# Side chains at the interface of a minibinder and a Gcp-like domain

The target was a Gcp-like domain-containing protein from the Microgenomates group, possibly one domain of the full protein. The binder was a 75-residue minibinder with three helices.

Target sequence: MRNYLLDIDTSNSKKTIVRIVERGKEKIRFEKENTYSSQIVLPLIDKALKTENLTMSEISEIHVNPGPGSFTGLRVGIAIVNVLGWLWHIKVNGTFKPVYPHYE

Starting binder: NSKSFYLNLEILEKAEEAFEEAMKGGKKKPKPFKSKEFGYPDDEFLDEMLGPDDEEMKKLVLDTFSELIKIMKKQ

Predicted structure:
């Protein structure tokens, strides 16, 4: 049963925020500074899911901050979210379509 | 618990192949996949991901596939 929202914000190039939200209430929040790649952000998502005993199959929607924000940070987060939405067939920012960054 | 990014590894690897082929301008999709719930990724979504002329974004998508495969193989 899909009842959880995965929220990703990489708009700030110096910080990644990963949250899991249930019915508007934040269940868990992880922040990691100086993130620059999928090799940092994906393990953080993995950690959040494991800590809450969840799998991607229980995520009903993924939200990502599309910007405005850091050129590098936005692209990393959006690429990750688009792949996750594509592979698991999960809405990204309310639709089954990829998100594109808004830089400035 | 140990399966946060649960997806059949074969499906993930074939999705990566499909994305790589689409980047070259080809559209070859390996068949078949077993379950529509977690089967082969949506062709329409893939086409839209490739629509913008943004090669760095496409590279970041490939990096994401590589990292997902790495995480899943550790499970």
């Amino acid at each position: 049963m899909r009842n959880y929202l995965l929220d990703i914000d990489t708009s700030n190039s110096k910080k990644t925020i990963v949250r899991i939200v249930e019915r508007g209430k934040e269940k868990i929040r992880f922040e990691k500074e100086n993130t620059y790649s999928s090799q940092i952000v994906l393990p953080l998502i993995d950690k959040a899911l494991k800590t809450e005993n969840l799998t991607m199959s229980e995520i009903s929607e993924i939200h990502v901050n599309p910007g405005p924000g850091s050129f590098t940070g936005l692209r990393v987060g959006i690429a990750i979210v688009n792949v996750l939405g594509w592979l698991w067939h999960i809405k990204v920012n309310g639709t089954f379509k990829p998100v594109y960054p808004h830089y400035e | 618990n140990s399966k946060s990014f649960y997806l059949n590894l074969e499906i993930l690897e074939k999705a990566e192949e499909a994305f790589e082929e689409a980047m070259k301008g080809g559209k070859k999709k390996p068949k078949p996949f077993k379950s529509k719930e977690f089967g082969y990724p949506d062709d329409e979504f893939l086409d839209e991901m490739l629509g913008p002329d943004d090669e760095e974004m496409k590279k970041l998508v490939l990096d994401t596939f590589s990292e997902l495969i790495k995480i899943m193989k550790k499970q």

The target's site was mostly helical. It included hydrophobic L42, I80, V83, L84 and L87, the tryptophans W86 and W88, and charged residues such as D46 and R75.

All structures were computed, and every statement about binding is a prediction from a modelled interface, not a measurement.

Each design made two swaps in the template, meaning the best binder so far, beginning with the starting sequence.

## 1. F45I and E56L

Binder F45, in helix 2, lay against target N82, G85, W86, F96, K97 and P98. Binder E56, in helix 3, formed a salt bridge with target R75. Predicted binding was about the same.

I45 reached only target P98, while L56 touched target F71, T72 and R75. New packing may have offset the losses, or neither old side chain was essential.

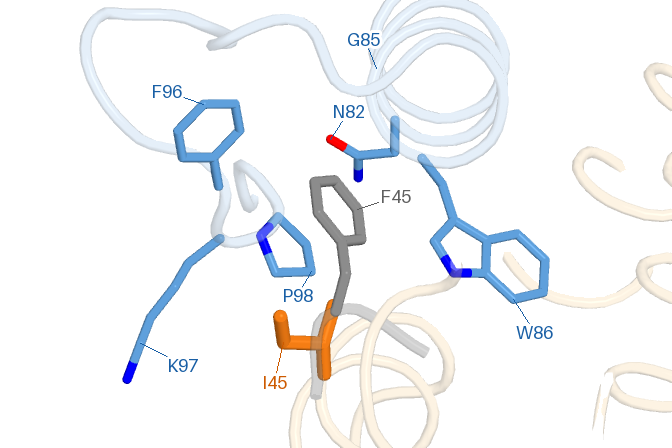
F45I beside target N82, W86, F96 and P98, with the old side chain gray, the new one orange and target residues blue. Only one of the repeated predictions is pictured each time, with dashes for its possible hydrogen bonds; the description keeps to bonds found in a majority of the models.

## 2. L7M and P41W

Binder L7, in helix 1, touched target L87 and W88, and binder P41, in helix 2, touched target W86 and L87. The modelled interface held level.

M7 kept both partners, as suits a flexible hydrophobic replacement. W41 met only target W86, so its extra bulk apparently bought little.

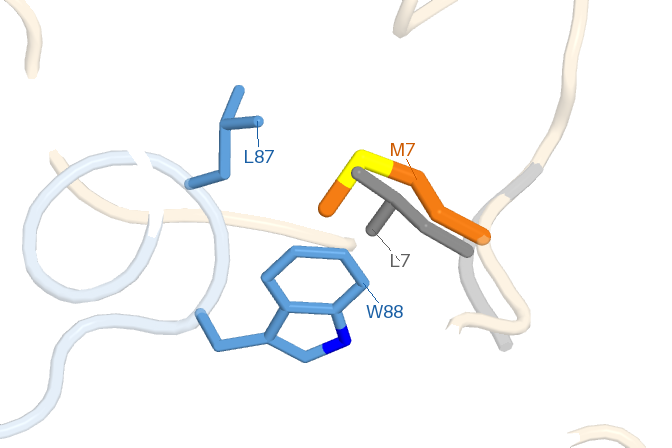
L7M beside target L87 and W88.

## 3. E48K and L60S

In helix 2, binder E48 contacted target K97 and P98 and made a backbone hydrogen bond with target Y100. In helix 3, binder L60 rested on target R75 and V76. By the model, the design was about as likely to bind.

K48 touched only target Y100, and S60 only target R75. Binder E44 gained a salt bridge to target K97, perhaps compensating for the charge reversal.

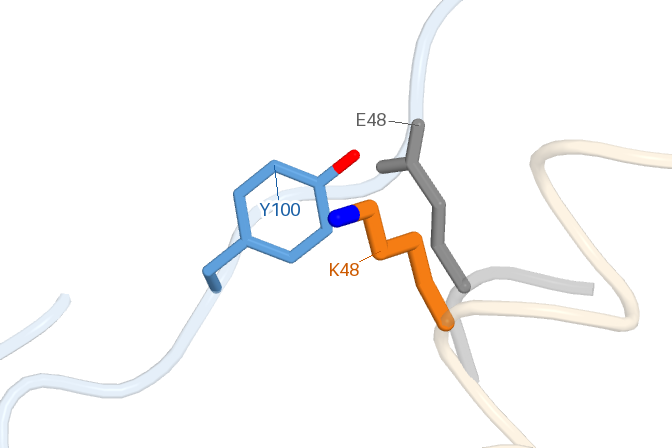
E48K near target Y100, with the old binder laid onto the new pose.

## 4. D63N and L68A

Both positions were in helix 3. Binder D63 made a backbone hydrogen bond with target S38, and binder L68 sat among target L42, L84 and W88. Predicted binding was far weaker.

The binder could not be placed reliably, leaving no contacts to interpret. Alanine may have left a hydrophobic hollow unfilled, though the charge removed by D63N could also have mattered.

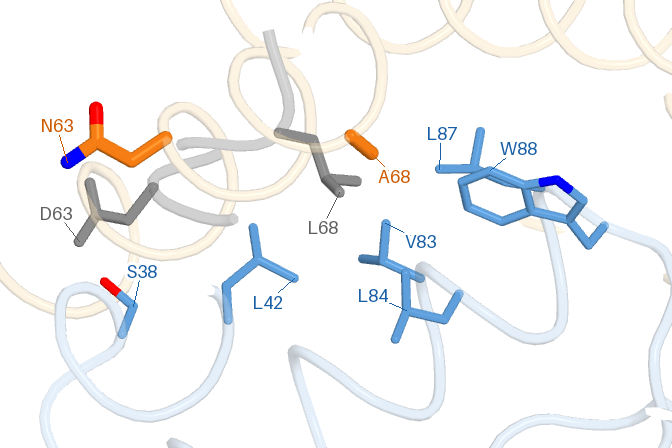
L68A and D63N with target S38, L42, L84 and W88.

## 5. F38L and T64S

Binder F38, in a loop, touched target W88, while binder T64, in helix 3, touched target I80 and V83. The modelled interface neither improved nor deteriorated appreciably.

L38 had no consistent partner, and S64 retained both of threonine's. Neither the aromatic ring nor threonine's methyl group seemed necessary in this template.

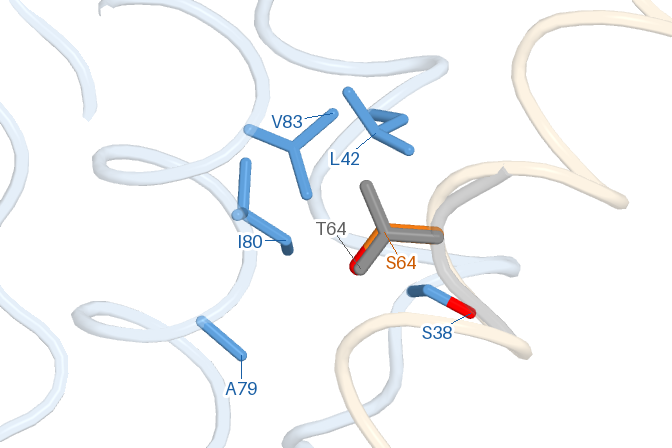
T64S among target A79, I80 and V83.

## 6. Y6F and E67Y

In helix 1, binder Y6 made a backbone hydrogen bond with target W88. In helix 3, binder E67 lay along target S38, Q39 and L42. Predicted binding hardly changed.

F6 only grazed target W88, and Y67 rested on target L42 and P43. Binder L68 lost contact with target L42 and L84, so the new ring may have traded one patch of packing for another.

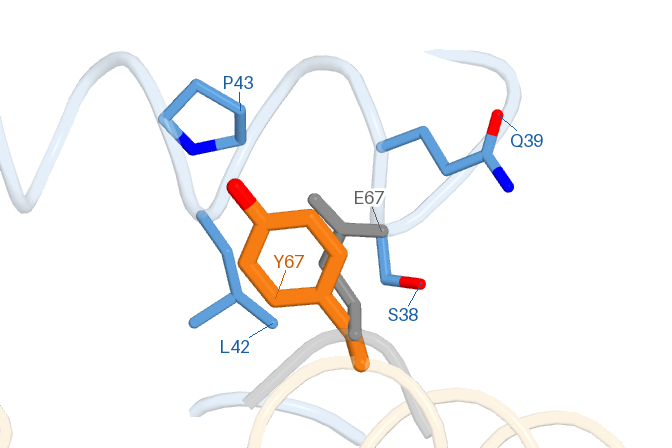
E67Y beside target S38, Q39, L42 and P43.

## 7. K70N and I71L

In helix 3, binder K70 had no regular target partner, whereas binder I71 touched target L42 and P43. The design was predicted to bind about as tightly as the template.

N70 stayed out of the interface, and L71 kept only target L42. A similarly sized hydrophobic side chain appeared adequate despite its different branching.

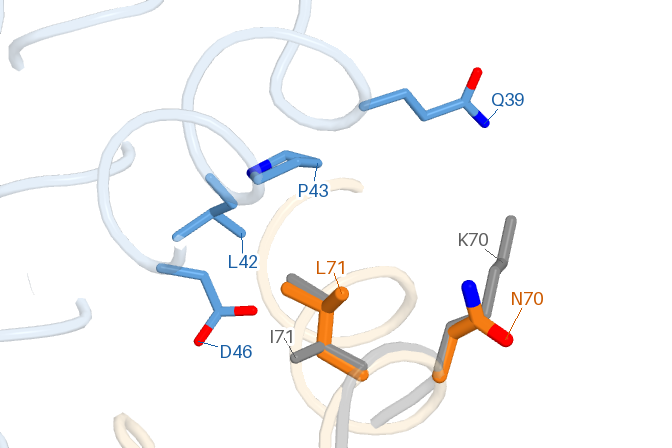
I71L and K70N with target Q39, L42, P43 and D46.

## 8. A15Q and L60N

Binder A15, in helix 1, touched target W86, and binder L60 covered target R75 and V76. The modelled interface was about as good as before.

Q15 still met target W86, while N60 merely brushed target R75, V76 and A79. Together with L60S, this suggested that position 60 did not need a hydrophobic side chain.

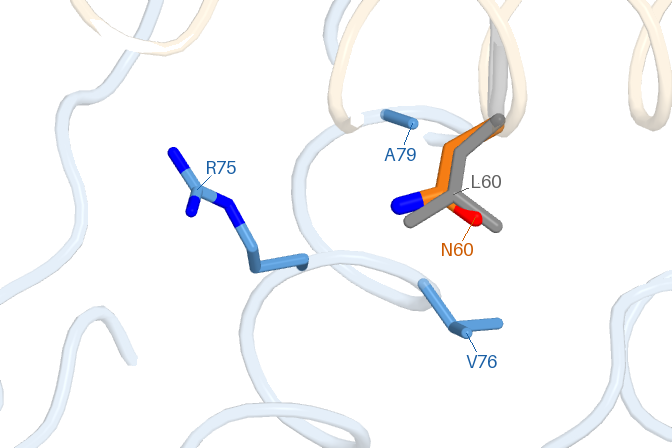
L60N near target R75, V76 and A79.

## 9. M49V and L68F

From helix 2, binder M49 reached target N82, W86 and P98, while binder L68 contacted target L42, L84 and W88. The design was predicted to bind more weakly.

The binder shifted. V49 retained only target N82, and F68 faced target L42, P43 and D46. Valine may have been too short, or phenylalanine too bulky for leucine's place; the effects could not be separated.

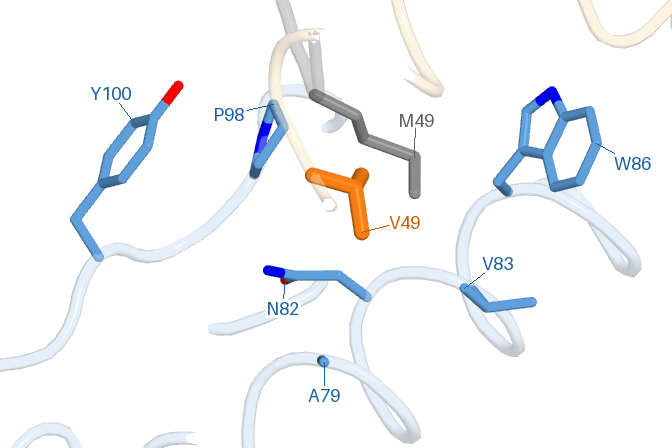
M49V among target N82, V83, W86 and P98.

## 10. S4P and D54N

Binder S4, in helix 1, hydrogen-bonded to target D46 and the backbone of target M56, and touched target L49 and K50. Binder D54, in a loop, formed a salt bridge with target R75. Predicted binding remained similar.

In a shifted pose, P4 skimmed target D46 and K50, and N54 hydrogen-bonded to target Y100. The original polar contacts seemed replaceable.

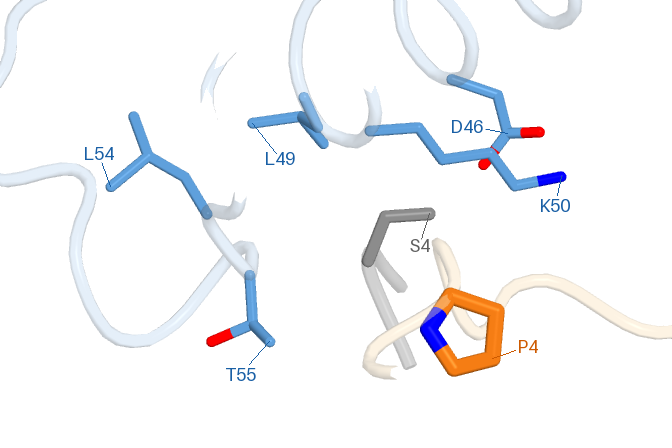
S4P near target D46, L49 and K50.

## 11. N8K and T64V

Binder N8, in helix 1, made no lasting contact, and binder T64 faced target I80 and V83. The modelled interface improved, and both swaps entered the template.

K8 lay against target L87 and W88, presumably using its long hydrocarbon stem. V64 kept threonine's partners and added target A79, while binder S4 lost target D46, L49 and K50. Valine replaces threonine's hydroxyl with a methyl group, which probably suited this nonpolar patch, but neither swap was tested alone.

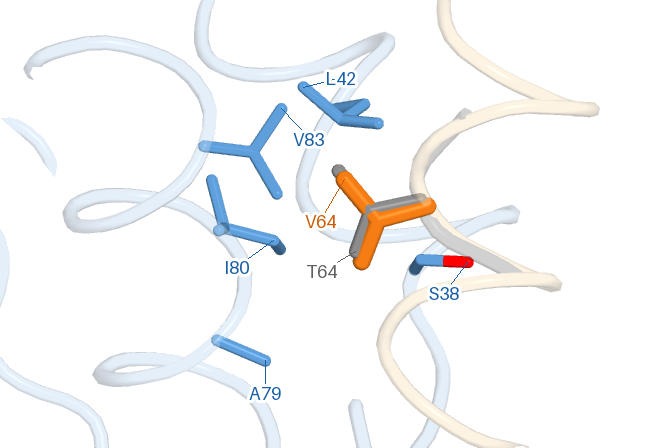
T64V among target A79, I80 and V83.

## 12. V64A and M72T

In helix 3, binder V64 touched target A79, I80 and V83, and binder M72 touched target W88. By the model, binding was about equally likely.

A64 kept target I80 and V83, and T72 left the interface. Binder K8 lost its contacts, but binder S4 regained several, possibly in compensation. As with serine, a small side chain at position 64 was tolerated.

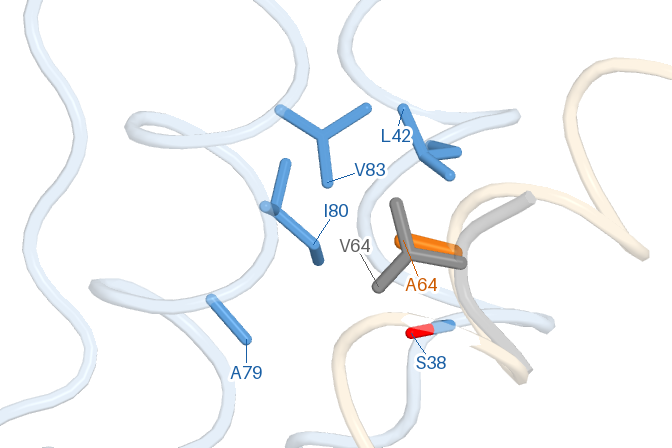
V64A beside target A79, I80 and V83.

## 13. V64L and L68I

Binder V64 sat against target A79, I80 and V83. One turn along, binder L68 met target L42, L84 and W88. The modelled interface deteriorated sharply.

L64 touched target S38, L42, A79 and I80, and I68 touched target L42, V83, L84, L87 and W88. Despite this wider reach, binder K8 lost its partners and binder D63 its hydrogen bond to target S38. Extra bulk at 64 or altered branching at 68 may have spoiled the fit, though the contacts alone did not explain so large a decline.

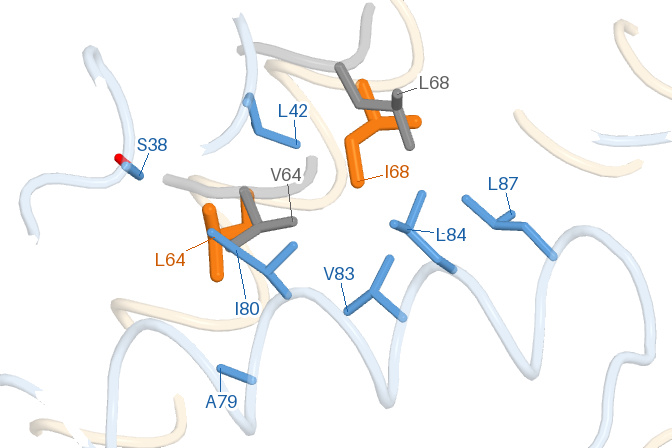
V64L and L68I with target S38, L42, I80, V83 and L84.

## 14. F33I and P41K

Binder F33, in a loop, and binder P41, in helix 2, both leaned on target W86. The design was predicted to bind more tightly, and both swaps were carried forward.

I33 stayed on target W86, K41 had no consistent partner, and binder F38 gained contact with that tryptophan. Removing a bulky ring or a rigid proline may have let the loop settle around it. The credit belonged to the pair.

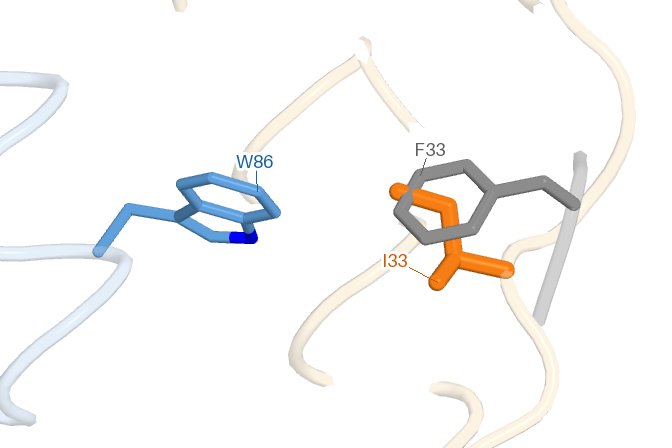
F33I beside target W86.

## 15. L46V and Q75N

Binder L46, in helix 2, touched target W86, and the binder's terminal Q75 hydrogen-bonded to target D46. Predicted binding was weaker.

V46 still touched target W86, and N75 bonded to both target D46 and K50. However, target W86 lost its backbone hydrogen bond with binder D42 and its contact with binder M49. Looser packing there may have outweighed the added polar contact.

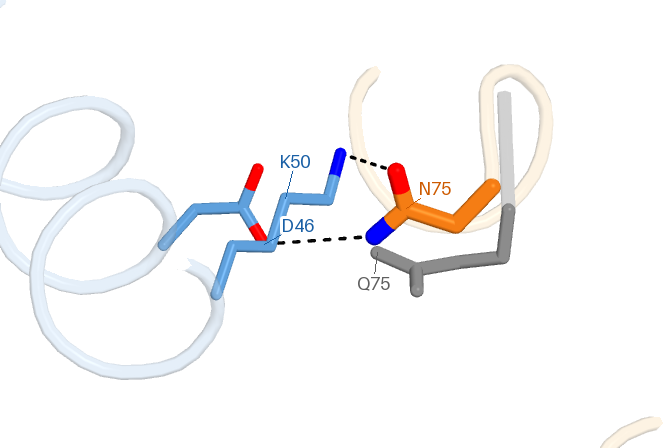
Q75N near target D46 and K50.

## 16. I11R and M57G

Binder I11, in helix 1, rested on target W86 and L87, and binder M57, in helix 3, on target R75 and A79. The design was less likely to bind, by the model.

R11 kept both partners, but G57 scarcely reached target R75, and binder F38 lost target W86. Charge beside a hydrophobic patch could have been costly, as could glycine, which removes packing and tends to destabilize helices.

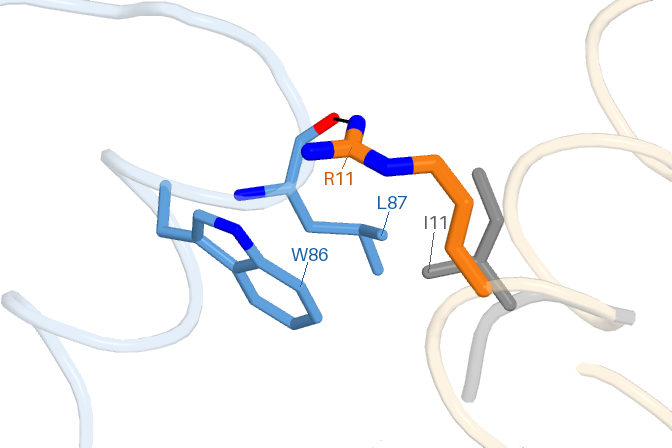
I11R beside target W86 and L87.

## 17. I11R and A15L

Binder I11 contacted target W86 and L87, while binder A15, a turn away, only grazed target W86. The modelled interface deteriorated.

L15 now lay against target W86, but R11 hardly reached it, and binder M49 and F65 lost it. Both designs carrying I11R fared worse, which cast suspicion on arginine without isolating it.

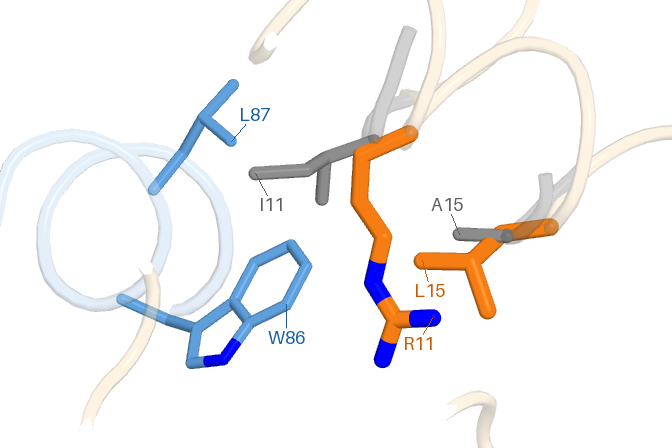
I11R and A15L with target W86 and L87.

## 18. L68A and M72V

In this template, binder L68 touched target L42 and L84, and binder M72 touched target W88. The design was predicted to bind more weakly.

A68 made only glancing contact with target L42, and V72 had no stable partner. The pose moved, and binder K8 lost target L87 and W88. Since M72T had been tolerated in another pairing, the loss of leucine was the likelier cause.

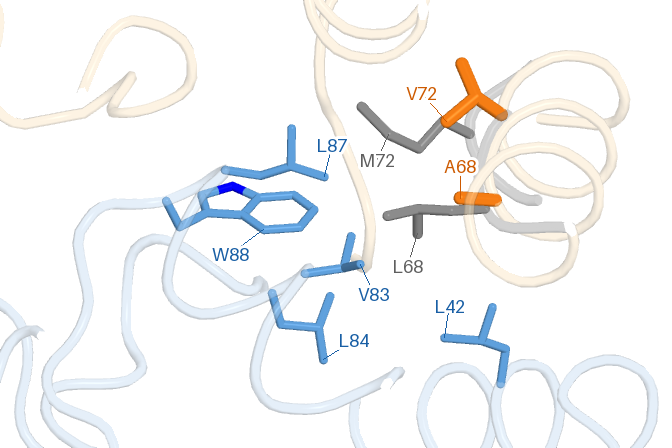
L68A and M72V with target L42, L84, L87 and W88.

## What the predictions favored

Design 14 was the best overall, carrying N8K, F33I, P41K and T64V. Its predicted binding was far stronger than the starting binder's, and its interface was modelled with confidence.

Final binder: NSKSFYLKLEILEKAEEAFEEAMKGGKKKPKPIKSKEFGYKDDEFLDEMLGPDDEEMKKLVLDVFSELIKIMKKQ

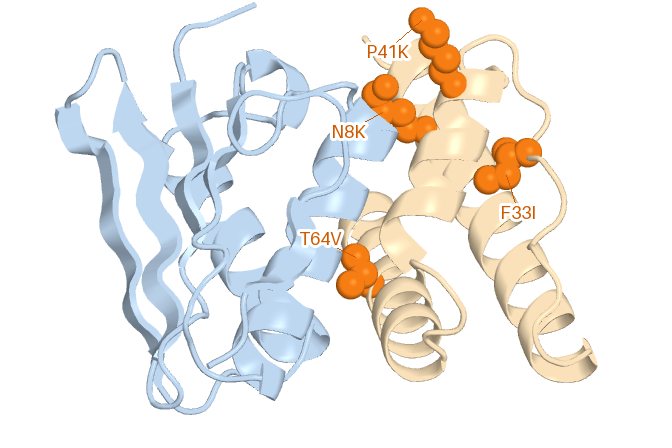
The final complex, with the target pale blue, the binder pale orange and side chains that differ from the start as orange spheres.

The predictions favored a close hydrophobic fit along binder helix 3. Valine at 64 covered target A79, I80 and V83, and smaller residues were tolerated. Leucine at 68 met target L42 and L84; every design replacing it fared worse, although each included another swap.

They also favored surrounding target W86 with nonpolar side chains, supplied by binder I11, I33, F38, F45, L46, M49 and F65. Binder K8 extended that cover to target L87 and W88. Binder positions 60 and 70 accepted small polar residues, and individual salt bridges to target R75 appeared dispensable.

On the evidence of paired swaps, the changes to avoid in the binder were replacing L68, enlarging V64, putting arginine at 11, and shortening L46, M49 or M57.